# Mutating a minibinder against a DUF4214 domain protein

The starting design is a helical minibinder of 76 residues, set against a mostly helical face of a DUF4214 domain-containing protein from Acidisoma silvae. Nothing here is measured: the structures and all effects on binding are model predictions.

Target sequence: MNFNAAQKLVGALYGNILHRDADQDGFNYNVHGLTNNLVSVKEIMYEFFTSEEFFKKFVVNQTPNELSRNLLACFFGASDVVSADLLRVRDNMIKAGLPGVVTALMEDPRFFDRHGSHGVPRYEEKVQILIGA

Starting design: GLQETIEQVKENVNFEAMIGMLPFADLDFVRSQAEANGLSEEEYKELAKVFLEYKKEVMDSKEYKENMKKLAKYKR

Computed backbone of the complex, before any changes:
């Protein structure tokens, strides 16, 4: 990955997932990993969504339903979520945990269609999902 | 009350274990729950004991250990 693309992506990882600016050490570490092919985009997003910081900020005190809705809205957009998605994510959370859910959402074609190969989804809490019949 | 708070903490431990994030759960969470429920310092100490014991029980389980093996897929 070229240097300018890596800088933009790392900035978005901190801003969109952790809701803060990157510290200098974290920024340099992750830019180095991307520019030297030491980590893939999916691997670094997985690391951010499964981090202690993400857990303490956004996961602690969440119900399974709240977390599932927020992740689906994050990865696919609230208007593109159906009721089967909620059931599938809850089942996957039981079988494979948050890491497994994050992995499956990144591998779903809807994620690539929405974000491309280098887009970083923005995590928000209390997302309302309109699930139509 | 203390018994209701114990149940809430155990439910959270089970959820955090299910999602693979239980190692990050600590006594800051327990203190927050005690404060939210108006528990005394003595009641907090009992809640903290229950949390630590239950967390250990869950983390020692075969089911939890098998789930955690699946988490290595994307580690650097």

The binder's first helix lies against the target's Phe55, Pro64, Met93 and Ile94, with binder Ile19 making a backbone hydrogen bond to target Leu98. The following loop covers the target's Thr50, Ser51, Glu52 and Phe55, while the fourth helix and tail reach its Tyr46, Thr103 and Glu107.

All mutations are in the binder, and each design is made from and compared with the incumbent, the best design so far.

## Design 1: Asn12 to Arg

Problem. Asn12, in the first helix, has no lasting contact with the target. What does Arg do there?

Solution. Predicted affinity rises sharply, and this becomes the incumbent. Arg12 hydrogen-bonds to the backbone of the target's Val59 and Gln62 and rests on its Val60, probably because the long side chain brings donors within reach of exposed carbonyls. The pose also shifts: binder Tyr74 settles on the target's Ala96, Pro99 and Gly100, and binder Lys73 loses its salt bridge to target Glu107.

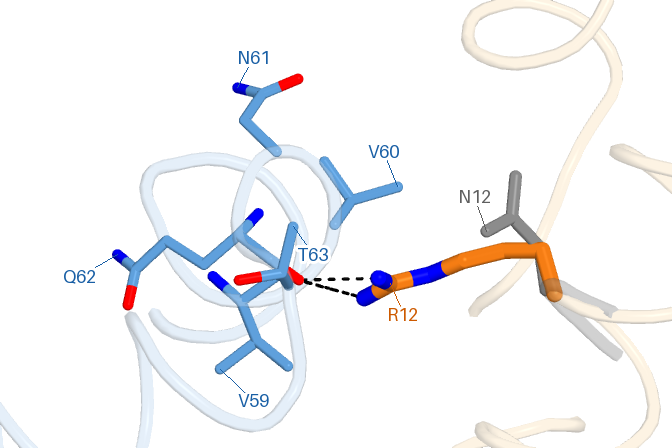
Asn12 to Arg beside target Val59, Val60 and Gln62, with the old side chain gray, the new one orange and target residues blue. Here and below, any dashes link polar atoms that lie close in one sampled model; some don't hold up in repeat predictions, and the text doesn't count them.

## Design 2: Phe24 to Gln

Problem. Phe24, in the loop, lies on the target's Ser51, Glu52 and Phe55. How does Gln compare?

Solution. It is far inferior by the score, and no reliable pose emerges. A polar amide may suit the surface around target Phe55 poorly, but there are no contacts to confirm this.

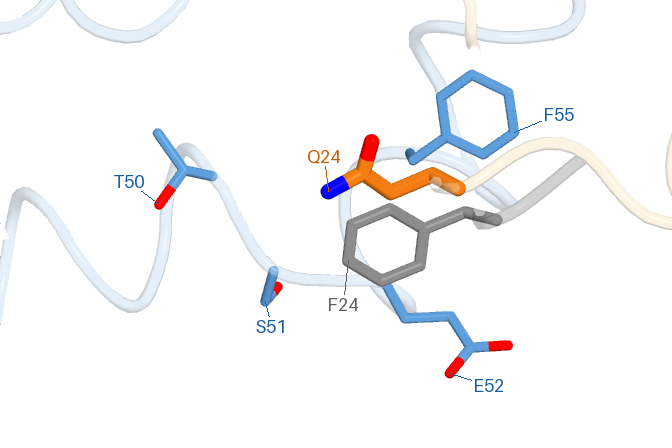
Phe24 to Gln, laid onto the earlier design's pose, near target Ser51, Glu52 and Phe55.

## Design 3: Ala25 to Ile, Lys75 to Ala, Arg76 to Gln

Problem. Loop residue Ala25 grazes the target's Phe55. In the tail, Lys75 brushes target Tyr46 and Arg76 rests on target Glu43. What follows from mutating all three?

Solution. The mutations are predicted to impair binding severely, and the binder cannot be placed with confidence. Removing two positive charges near target glutamates could matter, as could a branched residue in the loop, but the causes cannot be separated.

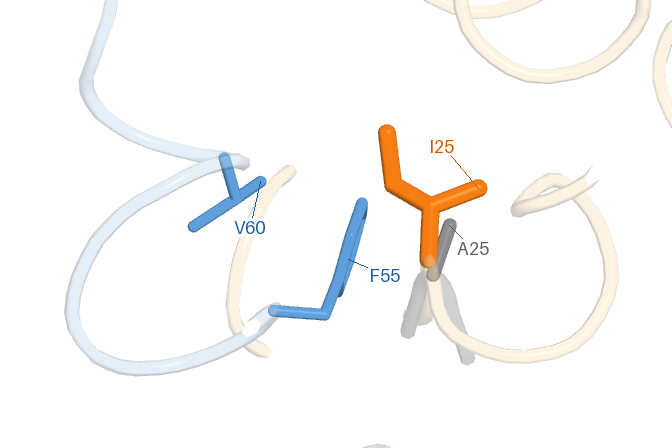
Ala25 to Ile, with target Phe55 and Val60.

## Design 4: Phe24 to Tyr, Arg76 to Phe

Problem. Phe24 covers the target's Ser51, Glu52 and Phe55, and terminal Arg76 touches its Glu43. How do Tyr and Phe fare in their places?

Solution. The pair is expected to enhance affinity, and both mutations are carried forward. Tyr24 keeps the same partners, while Phe76 nestles among the target's Lys42, Glu43, Tyr46, Thr103, Met106 and Glu107. Binder Tyr74 adds a backbone hydrogen bond to target Thr103. Burying the new ring against Tyr46, Met106 and the nonpolar stems of charged residues is the likelier benefit, though it is not tested alone.

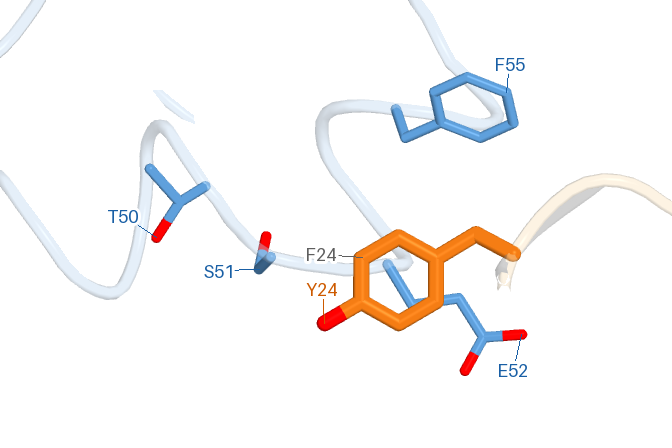
Phe24 to Tyr, with target Ser51, Glu52 and Phe55.

## Design 5: Tyr24 to Leu, Phe76 to Tyr

Problem. Tyr24 lies on the target's Ser51, Glu52 and Phe55, and Phe76 sits by its Tyr46 and Met106. What happens when one hydroxyl-bearing ring goes and another appears?

Solution. Predicted affinity falls steeply. Leu24 loses target Ser51, and binder Ala25 leaves target Phe55. Tyr76 keeps its neighbours and even hydrogen-bonds to target Glu107. Partly burying a hydroxyl may cost more than that bond returns, or Leu may fit the loop badly.

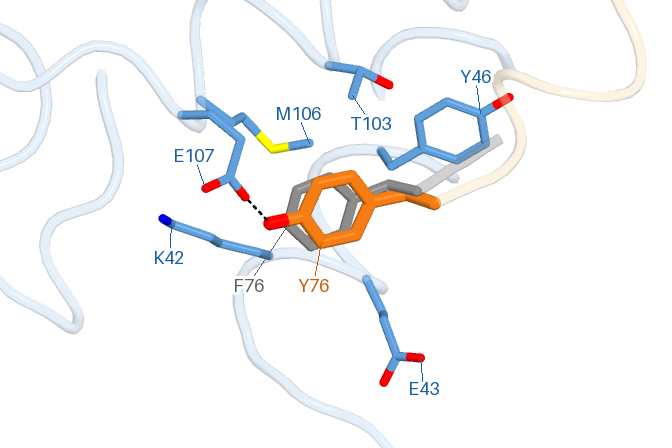
Phe76 to Tyr, among target Lys42, Glu43, Tyr46, Thr103, Met106 and Glu107.

## Design 6: Met18 to Phe, Phe29 to Leu

Problem. Met18, in the first helix, touches the target's Ile94, and Phe29, in the second, touches its Val60. What does this exchange of hydrophobic shapes do?

Solution. It is predicted to diminish binding greatly. Phe18 adds target Met93 and Leu29 adds target Phe55, but binder Ala25 and Leu71 lose the target's Phe55 and Gly97, respectively. The contacts do not explain so large a drop; perhaps the rigid ring at 18 disturbs how the helix sits.

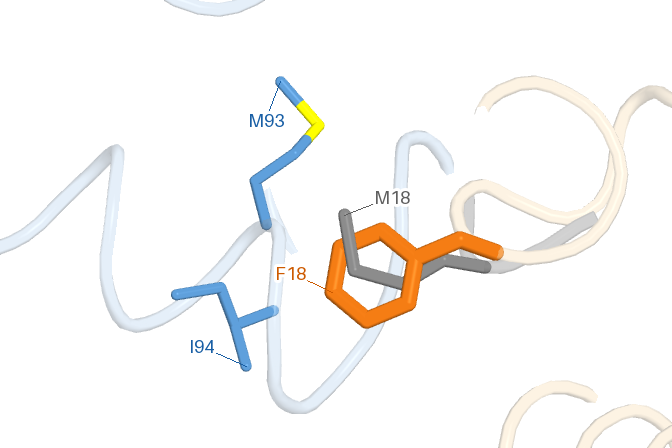
Met18 to Phe, with target Met93 and Ile94.

## Design 7: Glu16 to Phe, Met18 to Ile, Glu35 to Lys

Problem. In the first helix, Glu16 rests on the target's Phe55 and Met18 on its Ile94. Glu35, in the second, has no persistent target contact. How does the triple mutant compare?

Solution. It is predicted to boost binding and becomes the incumbent. Phe16 spans the target's Phe55 and Val60, Ile18 keeps target Ile94, and Lys35 stays clear of the interface. Binder Arg12 trades packing on target Val60 for a hydrogen bond to its backbone. Replacing a carboxylate with a ring on a hydrophobic patch plausibly helps, although the three mutations share the credit.

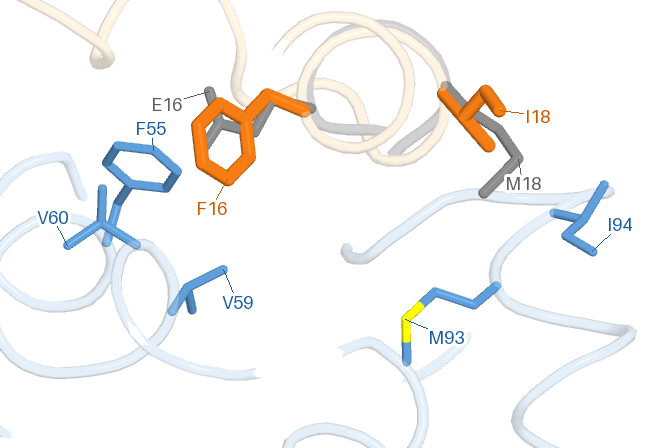
Glu16 to Phe and Met18 to Ile, with target Phe55, Val60, Met93 and Ile94.

## Design 8: Tyr24 to Ala

Problem. Tyr24 contacts the target's Ser51, Glu52 and Phe55. What does cutting it back to a methyl group do?

Solution. Predicted affinity is about unchanged, and the incumbent stays. Ala24 still touches the target's Glu52 and Phe55, so the ring and its contact with Ser51 appear dispensable. The trouble with Gln in design 2 is therefore more likely what it adds than what it removes.

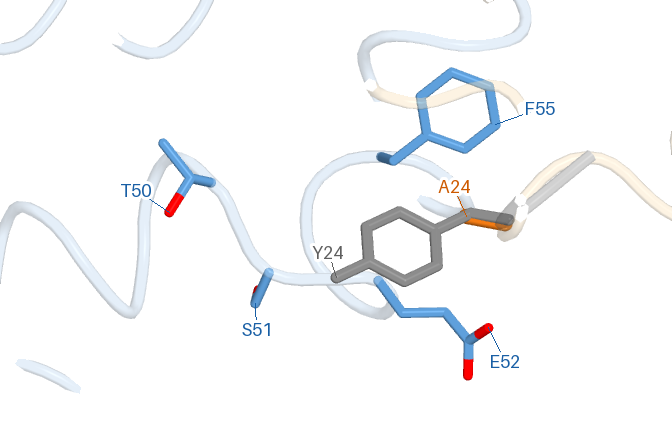
Tyr24 to Ala, with target Ser51, Glu52 and Phe55.

## Design 9: Arg12 to Leu, Tyr24 to Val, Tyr74 to Asn

Problem. Arg12 bonds to the backbone of the target's Val59, Val60 and Gln62, and Tyr24 lies on its Ser51, Glu52 and Phe55. Tyr74, in the fourth helix, covers the target's Ala96, Pro99 and Gly100 and has a backbone bond with its Thr103. How do three smaller residues fare?

Solution. They are expected to reduce affinity drastically. Leu12 only skims target Gln62, Val24 touches the target's Glu52, Phe55 and Lys56, and Asn74 has just a hydrogen bond to the backbone of target Ala96. Binder Met21 also loses the target's Thr50 and Leu98. The missing donors at 12 and ring at 74 are the likeliest causes.

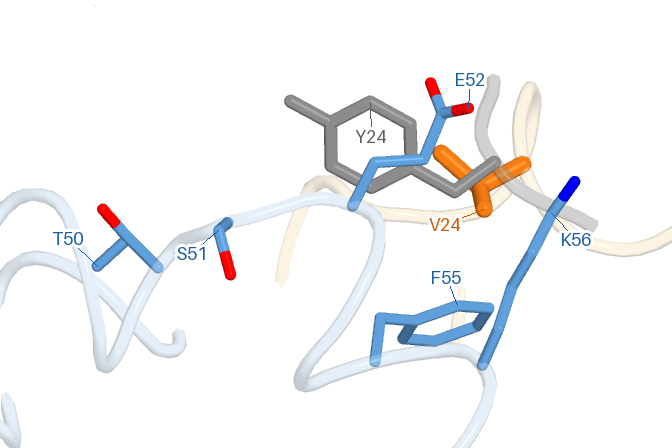
Tyr24 to Val, with target Glu52, Phe55 and Lys56.

## Design 10: Arg12 to Tyr, Tyr74 to Leu

Problem. Arg12 engages the target's backbone at Val59, Val60 and Gln62, while Tyr74 lies over its Ala96, Pro99 and Gly100. What results with Tyr and Leu instead?

Solution. This design is far inferior by the score. Tyr12 makes only glancing contacts, and Leu74 retains only target Ala96. A single hydroxyl apparently cannot replace arginine's several donors, and Leu lacks a flat face to lay over proline and glycine. Either loss could dominate.

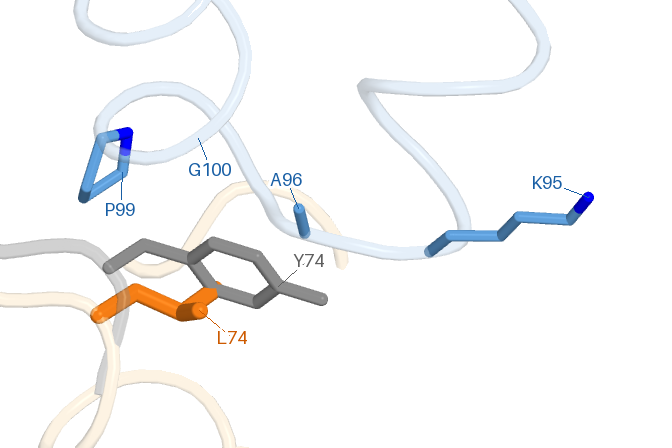
Tyr74 to Leu, with target Ala96, Pro99 and Gly100.

## Design 11: Phe16 to Pro, Ile19 to Val

Problem. Phe16 spans the target's Phe55 and Val60. Ile19 touches its Met93 and Gly97 and shares a backbone bond with its Leu98. How does the first helix take Pro and Val?

Solution. Predicted affinity falls a long way, and the pose shifts. Pro16 loses target Val60, and Val19 loses target Gly97 while keeping the backbone bond. Binder Ile18 leaves target Ile94, and Arg12 lets go of the target's Val59 and Gln62. Proline lacks an amide hydrogen and may distort the helix, though the shorter Val could contribute.

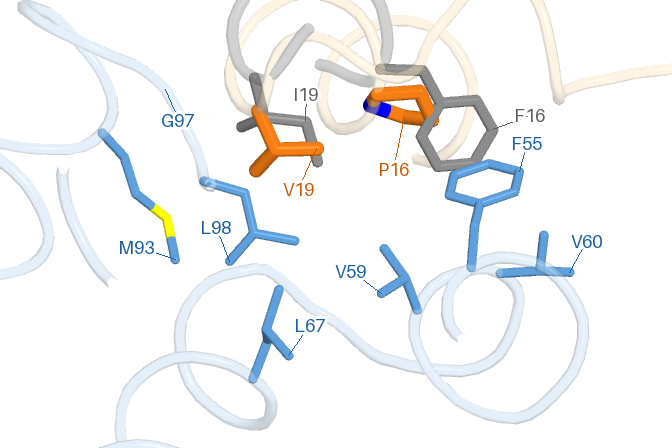
Ile19 to Val and Phe16 to Pro, with target Phe55, Val60, Met93, Gly97 and Leu98.

## Design 12: Phe16 to Tyr, Ile19 to Ser, Lys75 to Arg

Problem. Phe16 touches the target's Phe55 and Val60, and Ile19 its Met93, Gly97 and Leu98. Lys75 now rests on target Tyr46 and forms a salt bridge with target Glu47. What do these mutations do together?

Solution. They are predicted to impair binding. Tyr16 loses target Val60, Ser19 loses target Gly97, and Arg75 keeps the salt bridge but leaves target Tyr46. The backbone bond at 19 survives, but small, polar Ser probably covers this hydrophobic spot less well. Its share of the loss is uncertain.

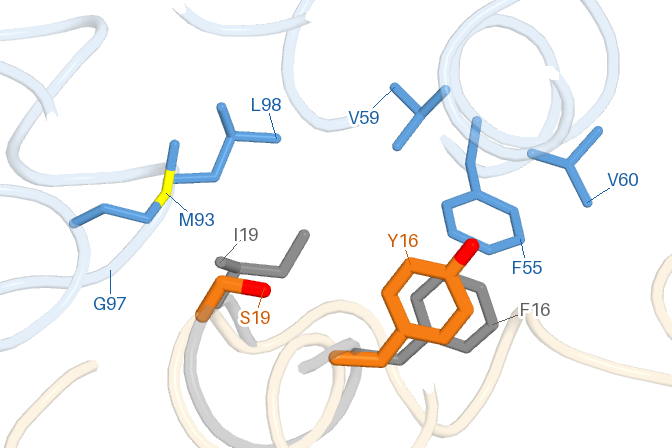
Ile19 to Ser and Phe16 to Tyr, with target Phe55, Val60, Met93, Gly97 and Leu98.

## Design 13: Ile18 to Met, Phe29 to Ile, Lys75 to Arg

Problem. Ile18 meets the target's Ile94, Phe29 its Val60, and Lys75 its Tyr46 and Glu47. What is the effect of three mutations that preserve chemical class?

Solution. The set is expected to reduce affinity. All three positions keep their partners, so their contacts offer no explanation. Binder Arg12 swaps its bonds to the target's Val59 and Gln62 for one to Asn61, which suggests a subtle change of fit.

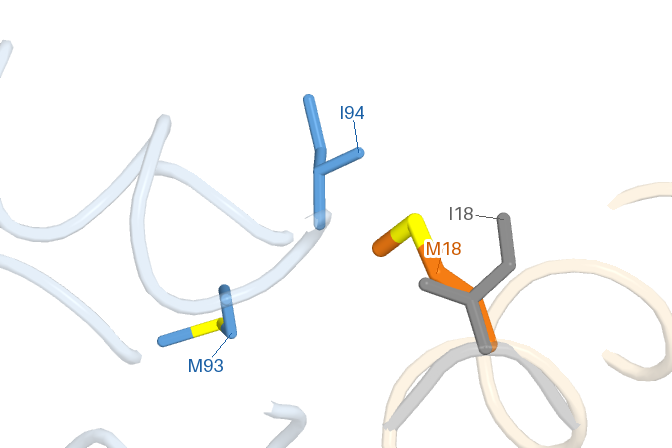
Ile18 to Met, with target Met93 and Ile94.

## Design 14: Phe16 to Tyr, Ala25 to Met, Phe29 to Leu

Problem. Phe16 and Ala25 both touch the target's Phe55, and Phe16 and Phe29 its Val60. How does this patch respond to three new side chains?

Solution. The design is about level by the score, and the incumbent remains. Tyr16 and Met25 touch target Phe55, Leu29 keeps target Val60, and binder Tyr24 gains a hydrogen bond to the backbone of target Thr50. Arg12 again loses the target's Val59 and Gln62, so that loss alone need not be costly. Unless compensation hides their effects, Tyr16 and Leu29 are tolerated, which points toward Phe18 in design 6 and Ser19 or Arg75 in design 12.

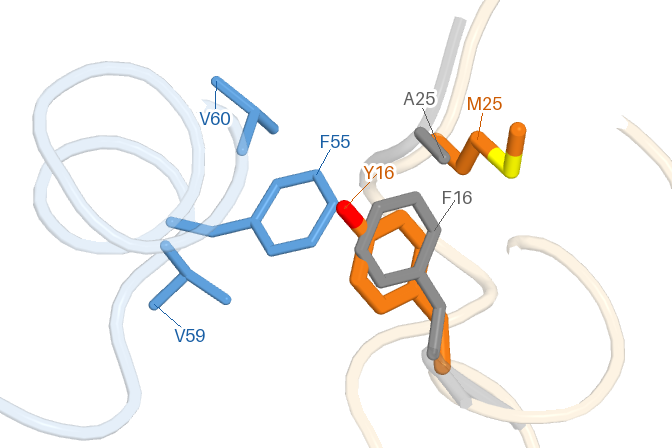
Phe16 to Tyr and Ala25 to Met, with target Phe55, Val59 and Val60.

## Design 15: Phe15 to Trp

Problem. Phe15, in the first helix, sits against the target's Pro64, Leu67 and Met93. What does a larger ring do?

Solution. Predicted affinity holds roughly steady, and Phe15 is retained. Trp15 keeps the target's Pro64 and Met93 but loses Leu67, so the site seems to accept extra bulk without rewarding it.

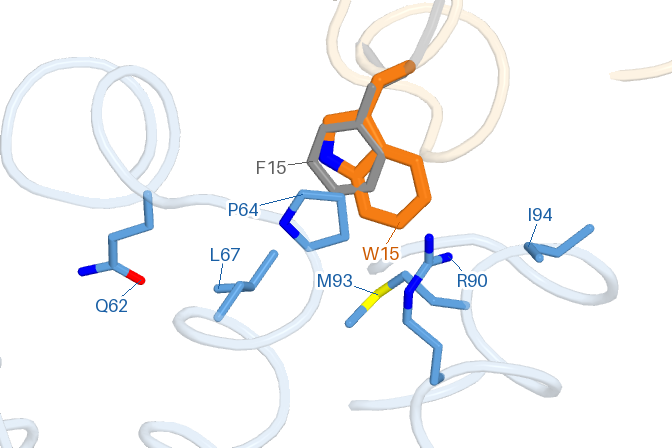
Phe15 to Trp, with target Pro64, Leu67 and Met93.

## Design 16: Tyr24 to Arg

Problem. Tyr24 lies on the target's Ser51, Glu52 and Phe55. How does a positive charge fare there?

Solution. It is predicted to diminish binding. Arg24 touches the target's Glu52 and Phe55 and hydrogen-bonds to the backbone of its Thr50, but forms no salt bridge. Since Ala is tolerated and Gln is not, the likely cost is confining a flexible, polar side chain against a partly nonpolar surface.

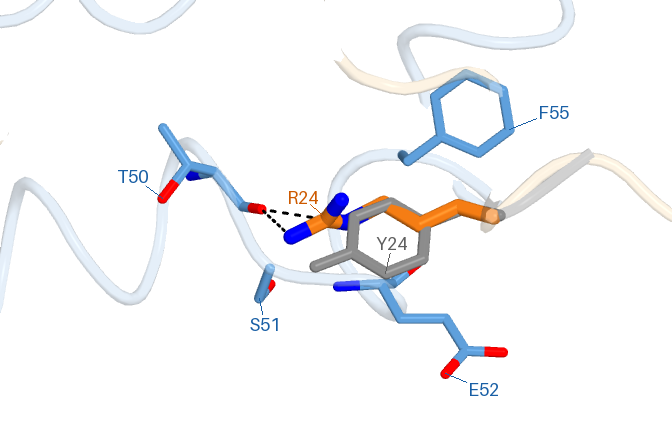
Tyr24 to Arg, with target Thr50, Glu52 and Phe55.

## The resulting binder

Design 7 is the best overall, far superior to the start by the score and with a confidently predicted interface. It carries Asn12 to Arg, Glu16 to Phe, Met18 to Ile, Phe24 to Tyr, Glu35 to Lys and Arg76 to Phe.

Final sequence: GLQETIEQVKERVNFFAIIGMLPYADLDFVRSQAKANGLSEEEYKELAKVFLEYKKEVMDSKEYKENMKKLAKYKF

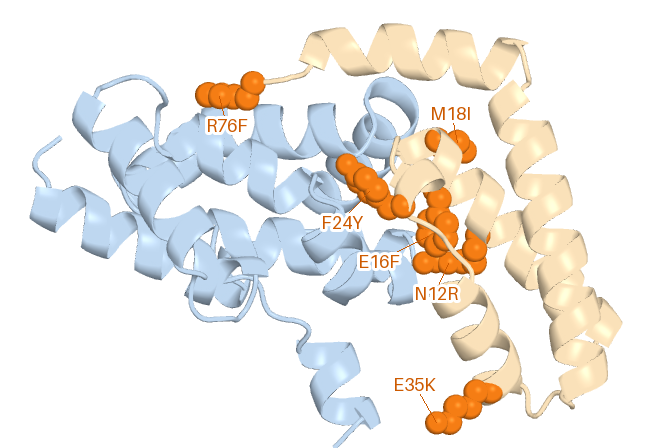
The final complex, with the target pale blue, the binder pale orange and side chains that differ from the start as orange spheres.

## What this target wants

The predictions favor Arg at binder position 12, donating hydrogen bonds to the target's backbone from Val59 to Gln62; this is the only gain traced to a single mutation. Along the same helix they favor Phe or Trp at 15 by target Pro64, an aromatic at 16 on target Phe55, and Ile at 18 and 19 against the target's Ile94 and Met93. At the other end they favor Tyr74 over the target's Pro99 and Gly100, Lys75 by its Glu47, and Phe76 by its Tyr46 and Met106.

Position 24 accepts Phe, Tyr or Ala, but Gln and Arg there are predicted to impair binding. Phe18, Pro16, smaller residues at 19 or 74, and Tyr76 also look best avoided, although each appears only alongside other mutations. An added contact or hydrogen bond does not by itself raise predicted affinity.